# Editing a minibinder against a Trichomonas vaginalis ankyrin repeat protein

The target is a putative ankyrin repeat protein from Trichomonas vaginalis.

Target sequence: MDHLEVVKYLIYCGCNKNEKTDVNNSVIHWATLKGNFDVVEYLVSIRANLNDKNNDGQTPLDLAKENQNENENYRKIVNLLFKAGAR

Starting binder: SENEKIENRVLDFYDIPFGFFLEMPDGLKKFIKRSKKAKEVLSKLIKDKKFLAELNKKIDEKVEEFIKAVAAKKAAQ

A model of the two together, with the target as the first chain:
Amino acid sequence: MDHLEVVKYLIYCGCNKNEKTDVNNSVIHWATLKGNFDVVEYLVSIRANLNDKNNDGQTPLDLAKENQNENENYRKIVNLLFKAGAR
Amino acid sequence: SENEKIENRVLDFYDIPFGFFLEMPDGLKKFIKRSKKAKEVLSKLIKDKKFLAELNKKIDEKVEEFIKAVAAKKAAQ
């Protein structure tokens, strides 16, 4: 069984791709905060909203940029979101 | 092993919904519902019944962690 298939099913099982918390974080905000490139890549591939702002006024790209100096996963997420047309 | 890789992906992936639902007032109910649905999906994908039972146990442990996190969050408010 492919690891990507497992990830896809876990996302479908638990979260609407565009649902937001009471502080307006979306699933892609949380995937970005966790530095999970594979989940962010999947969410981009299914056209999750890339530019929603949370209550701090931050998009997923803003969060990735804020953390990009901490490790390589955040820099990869920045590049991914930029190529996908996020701001 | 392949089973170990799948197990690690399942556990690592739970970090995102864990944080997401912890930010919601009714997140516990939703997290439990998600965990039941995840078990249903995994039962369709994984044929090895011993391995499936091990994964289900790990999911139950993650639910217990979530319950403790909800209680800790309420105590801090």
């Amino acid at each position: 069984m492919d690891h990507l298939e497992v990830v896809k099913y876990l996302i479908y099982c638990g979260c609407n791709k565009n649902e937001k918390t009471d502080v307006n974080n979306s699933v892609i905000h949380w995937a970005t905060l966790k530095g999970n490139f594979d989940v962010v890549e999947y969410l981009v591939s299914i056209r999750a909203n890339l530019n929603d702002k949370n209550n701090d006024g931050q998009t997923p790209l803003d969060l990735a940029k804020e953390n990009q100096n901490e490790n390589e996963n955040y820099r990869k997420i920045v590049n991914l979101l930029f190529k996908a047309g996020a701001r | 092993s392949e089973n170990e890789k799948i197990e690690n992906r399942v556990l690592d992936f739970y970090d995102i919904p864990f944080g997401f639902f912890l930010e919601m007032p009714d997140g516990l109910k939703k997290f439990i519902k998600r965990s039941k649905k995840a078990k249903e999906v995994l039962s369709k994908l994984i044929k090895d019944k011993k391995f499936l039972a091990e994964l289900n146990k790990k999911i139950d442990e993650k639910v217990e962690e979530f319950i403790k996190a909800v209680a800790a969050k309420k105590a801090a408010q």

All structures and outcomes here come from computation, not from laboratory measurement.

## Step 1: F13H/L45M

In the binder's first helix, F13 lies against target V7, L10, I11 and V39, while L45 in its second helix meets target M1. The F13H/L45M variant is predicted to be strongly detrimental, so the starting design remains the current lead. No reliable bound arrangement emerges. A polar histidine may suit this hydrophobic patch poorly, but the two edits cannot be separated.

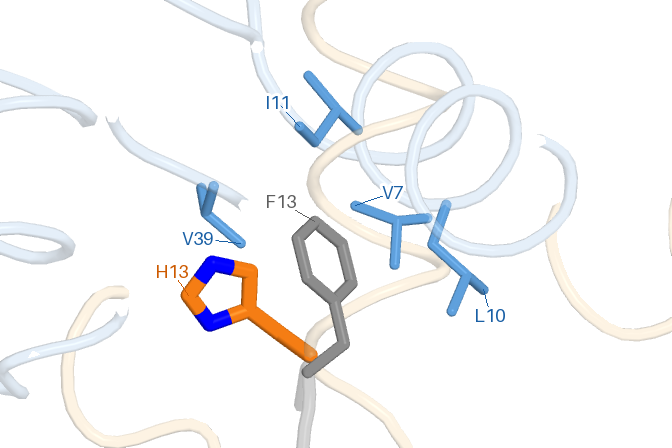
F13H overlaid on the earlier design's pose, with the old side chain gray, the new one orange and target V7, L10, I11 and V39 blue. These views use one predicted model apiece and draw its polar contacts as dashes; only those that persist from model to model count as bonds in the text.

## Step 2: P17L

Binder P17 sits in helix 1 and makes no lasting contact with the target. Under P17L, predicted affinity rises sharply, and the variant becomes the current lead. L17 only grazes target G14 and C15. Elsewhere, binder E2 gains hydrogen bonds to target H3 and binder I6 reaches target V6, while binder F21 and V41 lose some packing. Proline disrupts helical backbone hydrogen bonding, so the gain may owe more to a regular helix than to leucine's own contacts.

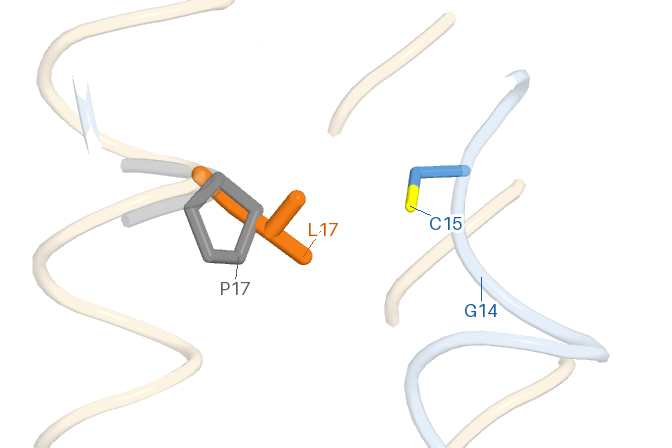
P17L with target G14 and C15.

## Step 3: R9S/F13A

On helix 1, binder R9 touches target H3 and V7 and forms a salt bridge with D38, while binder F13 rests on target L10 and I11. With R9S/F13A swapped in, the design is predicted to bind more strongly and becomes the current lead. S9 stays against target H3, and A13 just brushes target L10 and I11. Smaller side chains may let the helix settle better, although neither edit can be credited alone.

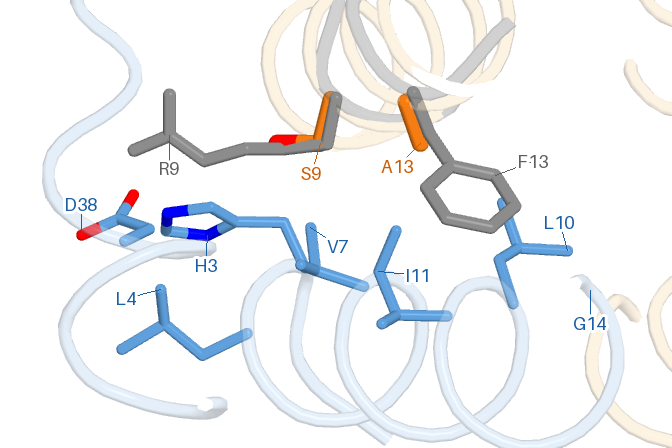
R9S/F13A with target H3, V7, L10, I11 and D38.

## Step 4: R34N/V41T

On helix 2, binder R34 contacts target G14, and binder V41 contacts target Y9. The modelled interaction of R34N/V41T keeps about the strength of the current lead, and the edits are not kept. N34 skims target L10, C13 and G14. T41 still meets target Y9, probably because threonine resembles valine in shape.

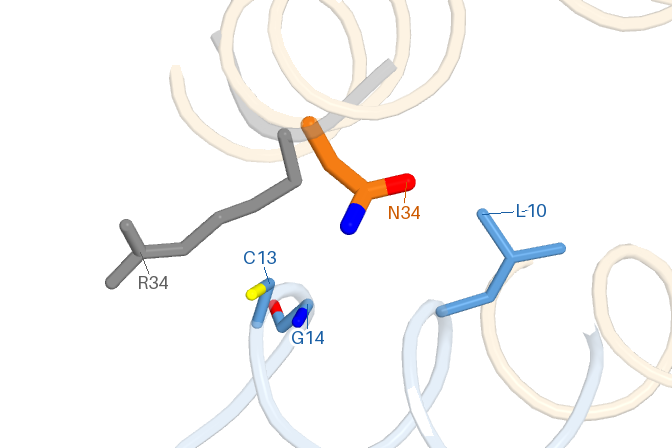
R34N with target L10, C13 and G14.

## Step 5: D15E

Binder D15, on helix 1, makes only glancing contact with target K34. The predicted outcome of D15E for target engagement is essentially no change, and D15 stays. The longer acid engages that lysine no better, which suggests a peripheral position.

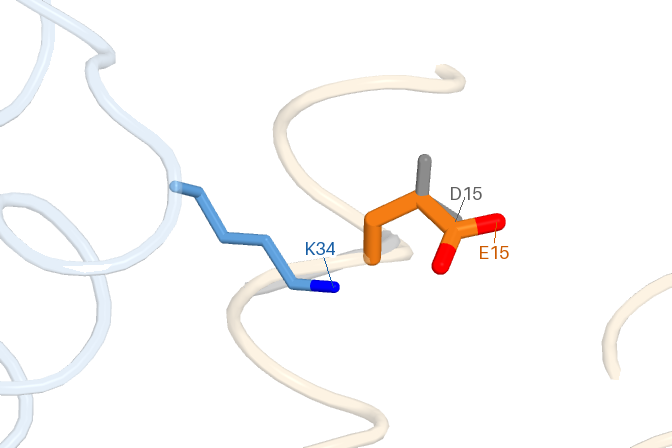
D15E with target K34.

## Step 6: F20P/R34F

Binder F20, on helix 1, nestles among target E19, T21, S26, V27 and W30, while binder R34 lies on target G14. In the prediction, F20P/R34F looks like a far worse binder than the current lead and is dropped. P20 touches target V23, S26, V27 and W30, and F34 covers target L10, C13 and G14, but binder E23 loses its hold on target T21. Proline is the likelier cause, since it fills less space and may distort the helix.

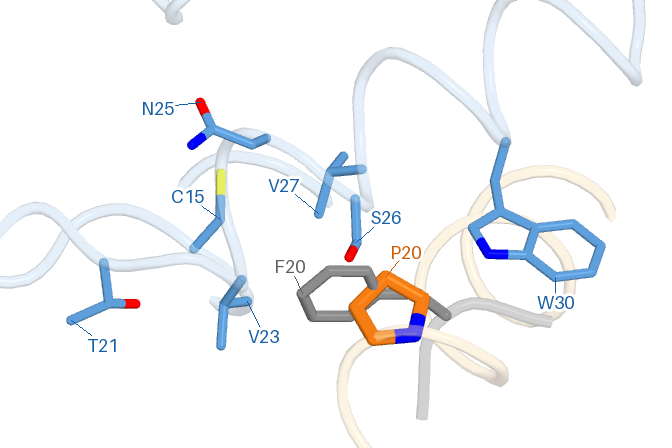
F20P with target T21, V23, S26, V27 and W30.

## Step 7: K5T/D12N

On helix 1, binder K5 leans on target H3, and binder D12 lightly touches target N36. The K5T/D12N variant is computed to be inconsequential and is not adopted. Both new residues repeat the old contacts, and binder F20 adds one with target C15. Neither original charge appears essential, at least when both are removed together.

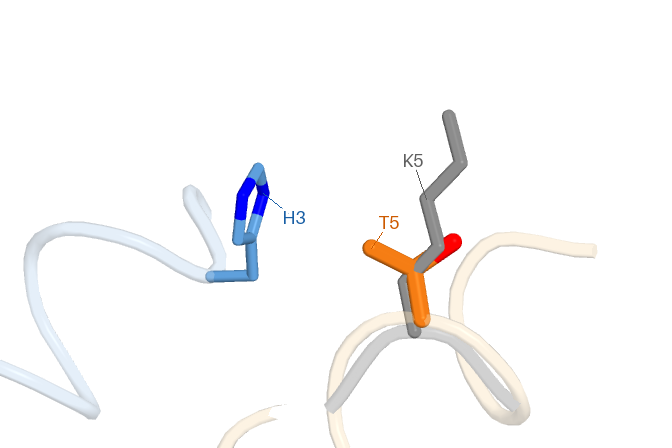
K5T with target H3.

## Step 8: R34F/L45I

On helix 2, binder R34 meets target G14, and binder L45 meets target M1 and Y9. Under R34F/L45I, predicted affinity goes up, making this the current lead. F34 spans target L10 and G14, while I45 retains only target M1. Binder S9 gains a hydrogen bond to the backbone of target H3, and binder D12 gains one to target N36. A phenyl ring plausibly suits the nonpolar leucine and glycine surface better than arginine does, though its share of the gain is not isolated.

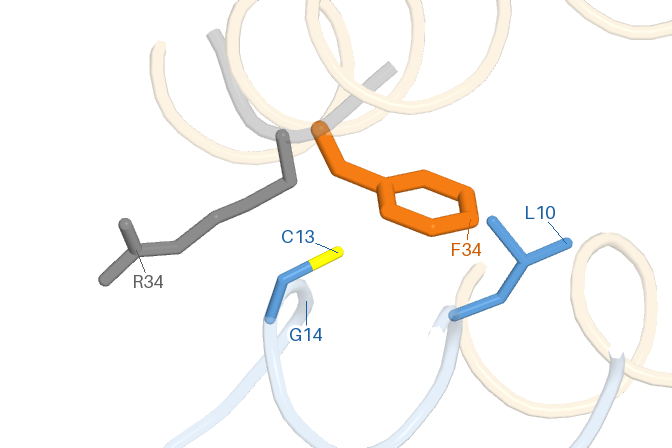
R34F with target L10, C13 and G14.

## Step 9: F20T/F21E

Late in helix 1, binder F20 occupies the site lined by target E19, T21, S26, V27 and W30, and binder F21 grazes target G14 and C15. With F20T/F21E swapped in, the design is predicted to bind far more weakly, and the current lead stands. The variant cannot be placed on the target with confidence. Trading two large hydrophobic side chains for a small polar one and an acid probably removes an anchor.

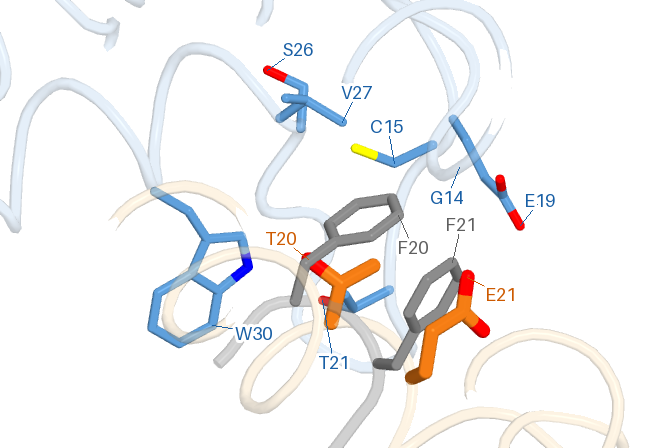
F20T/F21E with target G14, C15, E19, T21, S26, V27 and W30.

## Step 10: P25V

Binder P25, in the loop between the helices, rests against target D22. The computed interaction of P25V is about as strong as that of the current lead, so P25 is retained. V25 makes a backbone hydrogen bond to the same aspartate, apparently an even exchange.

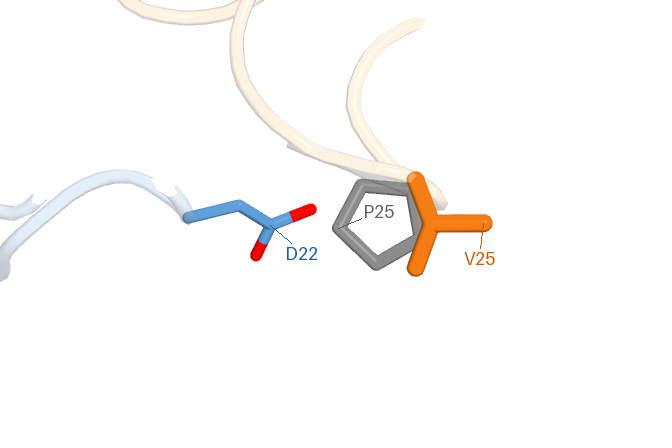
P25V with target D22.

## Step 11: F20M

The ring of binder F20 contacts target E19, T21, S26, V27 and W30. The expected outcome of F20M for target engagement is little or no change, and F20 stays. M20 keeps all these partners except E19, and the backbone of binder G19 gains a hydrogen bond to target W30. The site seems to need hydrophobic bulk more than an aromatic ring.

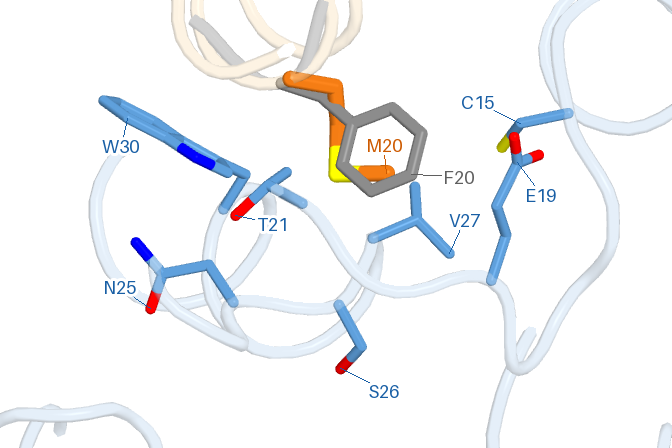
F20M with target E19, T21, S26, V27 and W30.

## Step 12: F34P/I45F

Binder F34 covers target L10 and G14, and binder I45 touches target M1. As modelled, F34P/I45F looks like a much poorer binder than the current lead and is discarded. P34 keeps only target G14, while F45 spreads over target M1, D2 and V6. The hydrogen bonds from binder S9 and D12 disappear. Proline may bend helix 2, and the larger residue at position 45 may also shift the binder.

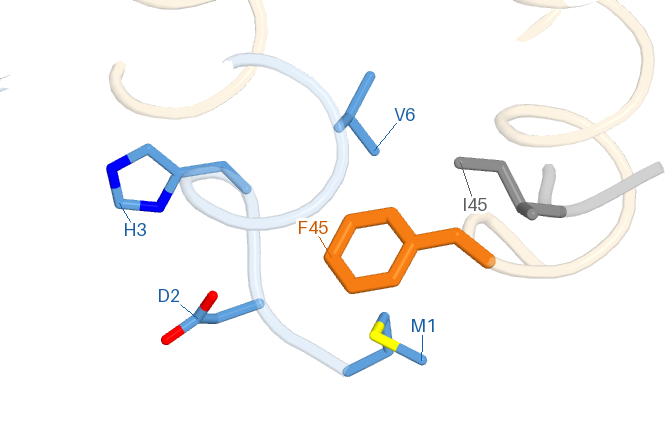
I45F with target M1, D2, H3 and V6.

## Step 13: S9W

Binder S9 lies against target H3 and hydrogen-bonds to its backbone. The S9W variant is predicted to be detrimental, so serine stays. W9 reaches target L4, V7, K8, I11, D38, V39 and Y42 but gives up H3. Binder V10 and A13 both lose target L10, and binder E2 comes near the like-charged target D2. The bulky ring probably displaces helix 1, at a cost its added contacts do not repay.

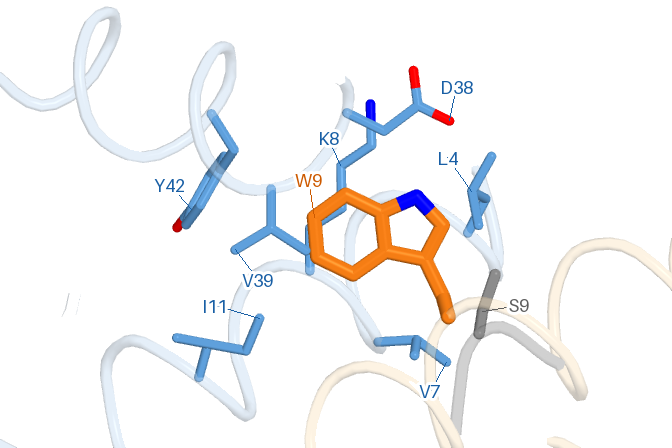
S9W with target L4, V7, K8, I11, D38, V39 and Y42.

## Step 14: S9V/E23T

Binder S9 bonds to the backbone of target H3. Binder E23, at the end of helix 1, hydrogen-bonds to target T21, N25 and W30, touches V23 and shares a backbone hydrogen bond with D22. The predicted interaction of S9V/E23T loses much strength against the current lead, which is kept. V9 contacts target H3, V6 and V7 without a hydrogen bond, and T23 retains only packing with target T21 and the D22 backbone bond. Threonine is probably too short to rebuild the glutamate's network, though losing the serine hydroxyl may also contribute.

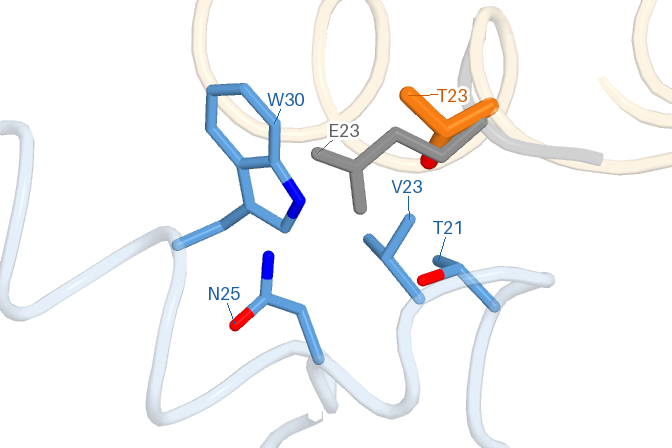
E23T with target T21, V23, N25 and W30.

## Step 15: K5R/V41I

Binder K5 on helix 1 meets target H3, and binder V41 on helix 2 meets target Y9. In the prediction, K5R/V41I looks neither better nor worse than the current lead and is not carried forward. Both contacts persist, and I41 also reaches target C13. These conservative edits appear to leave the fit largely intact.

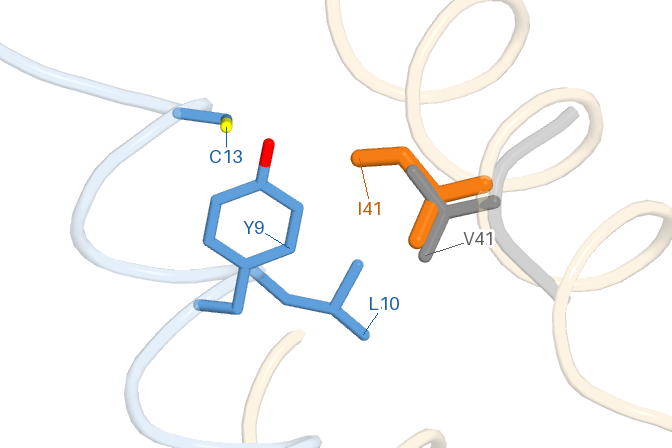
V41I with target Y9, L10 and C13.

## Step 16: K30L/F34K

On helix 2, binder K30 forms a salt bridge with target E19, and binder F34 lies across target L10 and G14. Under K30L/F34K, predicted affinity goes down, and the edits are dropped. L30 finds no stable partner. The binder's new K34 keeps target G14 and bonds to the backbone of target C13 but leaves L10, while binder S9 and D12 lose their hydrogen bonds. The missing salt bridge, the reduced nonpolar cover or both may be responsible.

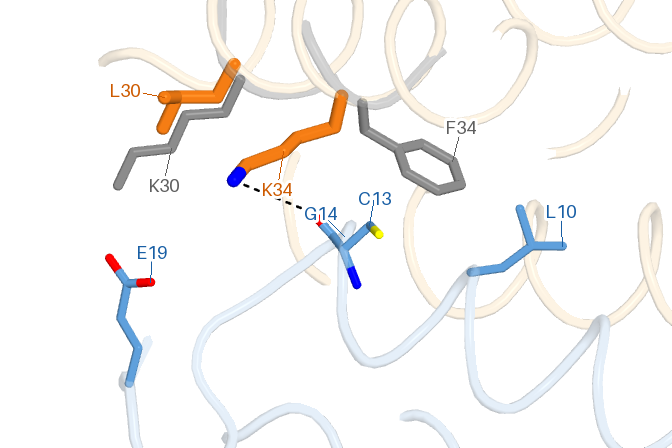
K30L/F34K with target L10, C13, G14 and E19.

## Final design: R9S/F13A/P17L/R34F/L45I

The best design overall arises in step 8 and combines the edits of steps 2, 3 and 8. It is predicted to bind far better than the starting design, with a confidently modelled interface.

Final binder: SENEKIENSVLDAYDILFGFFLEMPDGLKKFIKFSKKAKEVLSKIIKDKKFLAELNKKIDEKVEEFIKAVAAKKAAQ

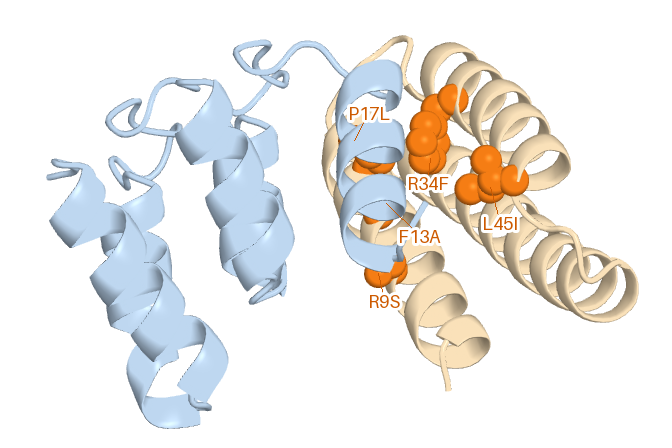
The final complex, with the target pale blue, the binder pale orange and the side chains that differ from the start as orange spheres.

## What the predictions favor

The modelled interface centers on binder I16, F20 and E23, which surround target W30. The predictions favor a large hydrophobic residue at position 20, either phenylalanine or methionine, and appear to favor a glutamate at 23 that can reach target T21, N25 and W30. I16 is never varied, so the case for a hydrophobic residue there rests on contacts alone.

Facing the target stretch from H3 to C15, the favored binder has small residues at 9 and 13, with serine supplying a hydrogen bond, and leucine in place of proline at 17. On helix 2, it pairs phenylalanine at 34 with isoleucine at 45 and keeps lysine at 30 opposite target E19. Of the adopted edits, only P17L has a benefit shown in isolation. Binder positions 5, 12, 15, 25 and 41 tolerate the modest changes tried.

The predictions disfavor proline within the helices and tryptophan at binder position 9. Paired edits also caution against histidine at 13, polar replacements at 20 and 21, and a shortened side chain at 23. Overall, they appear to reward intact, well-seated helices more than additional contacts.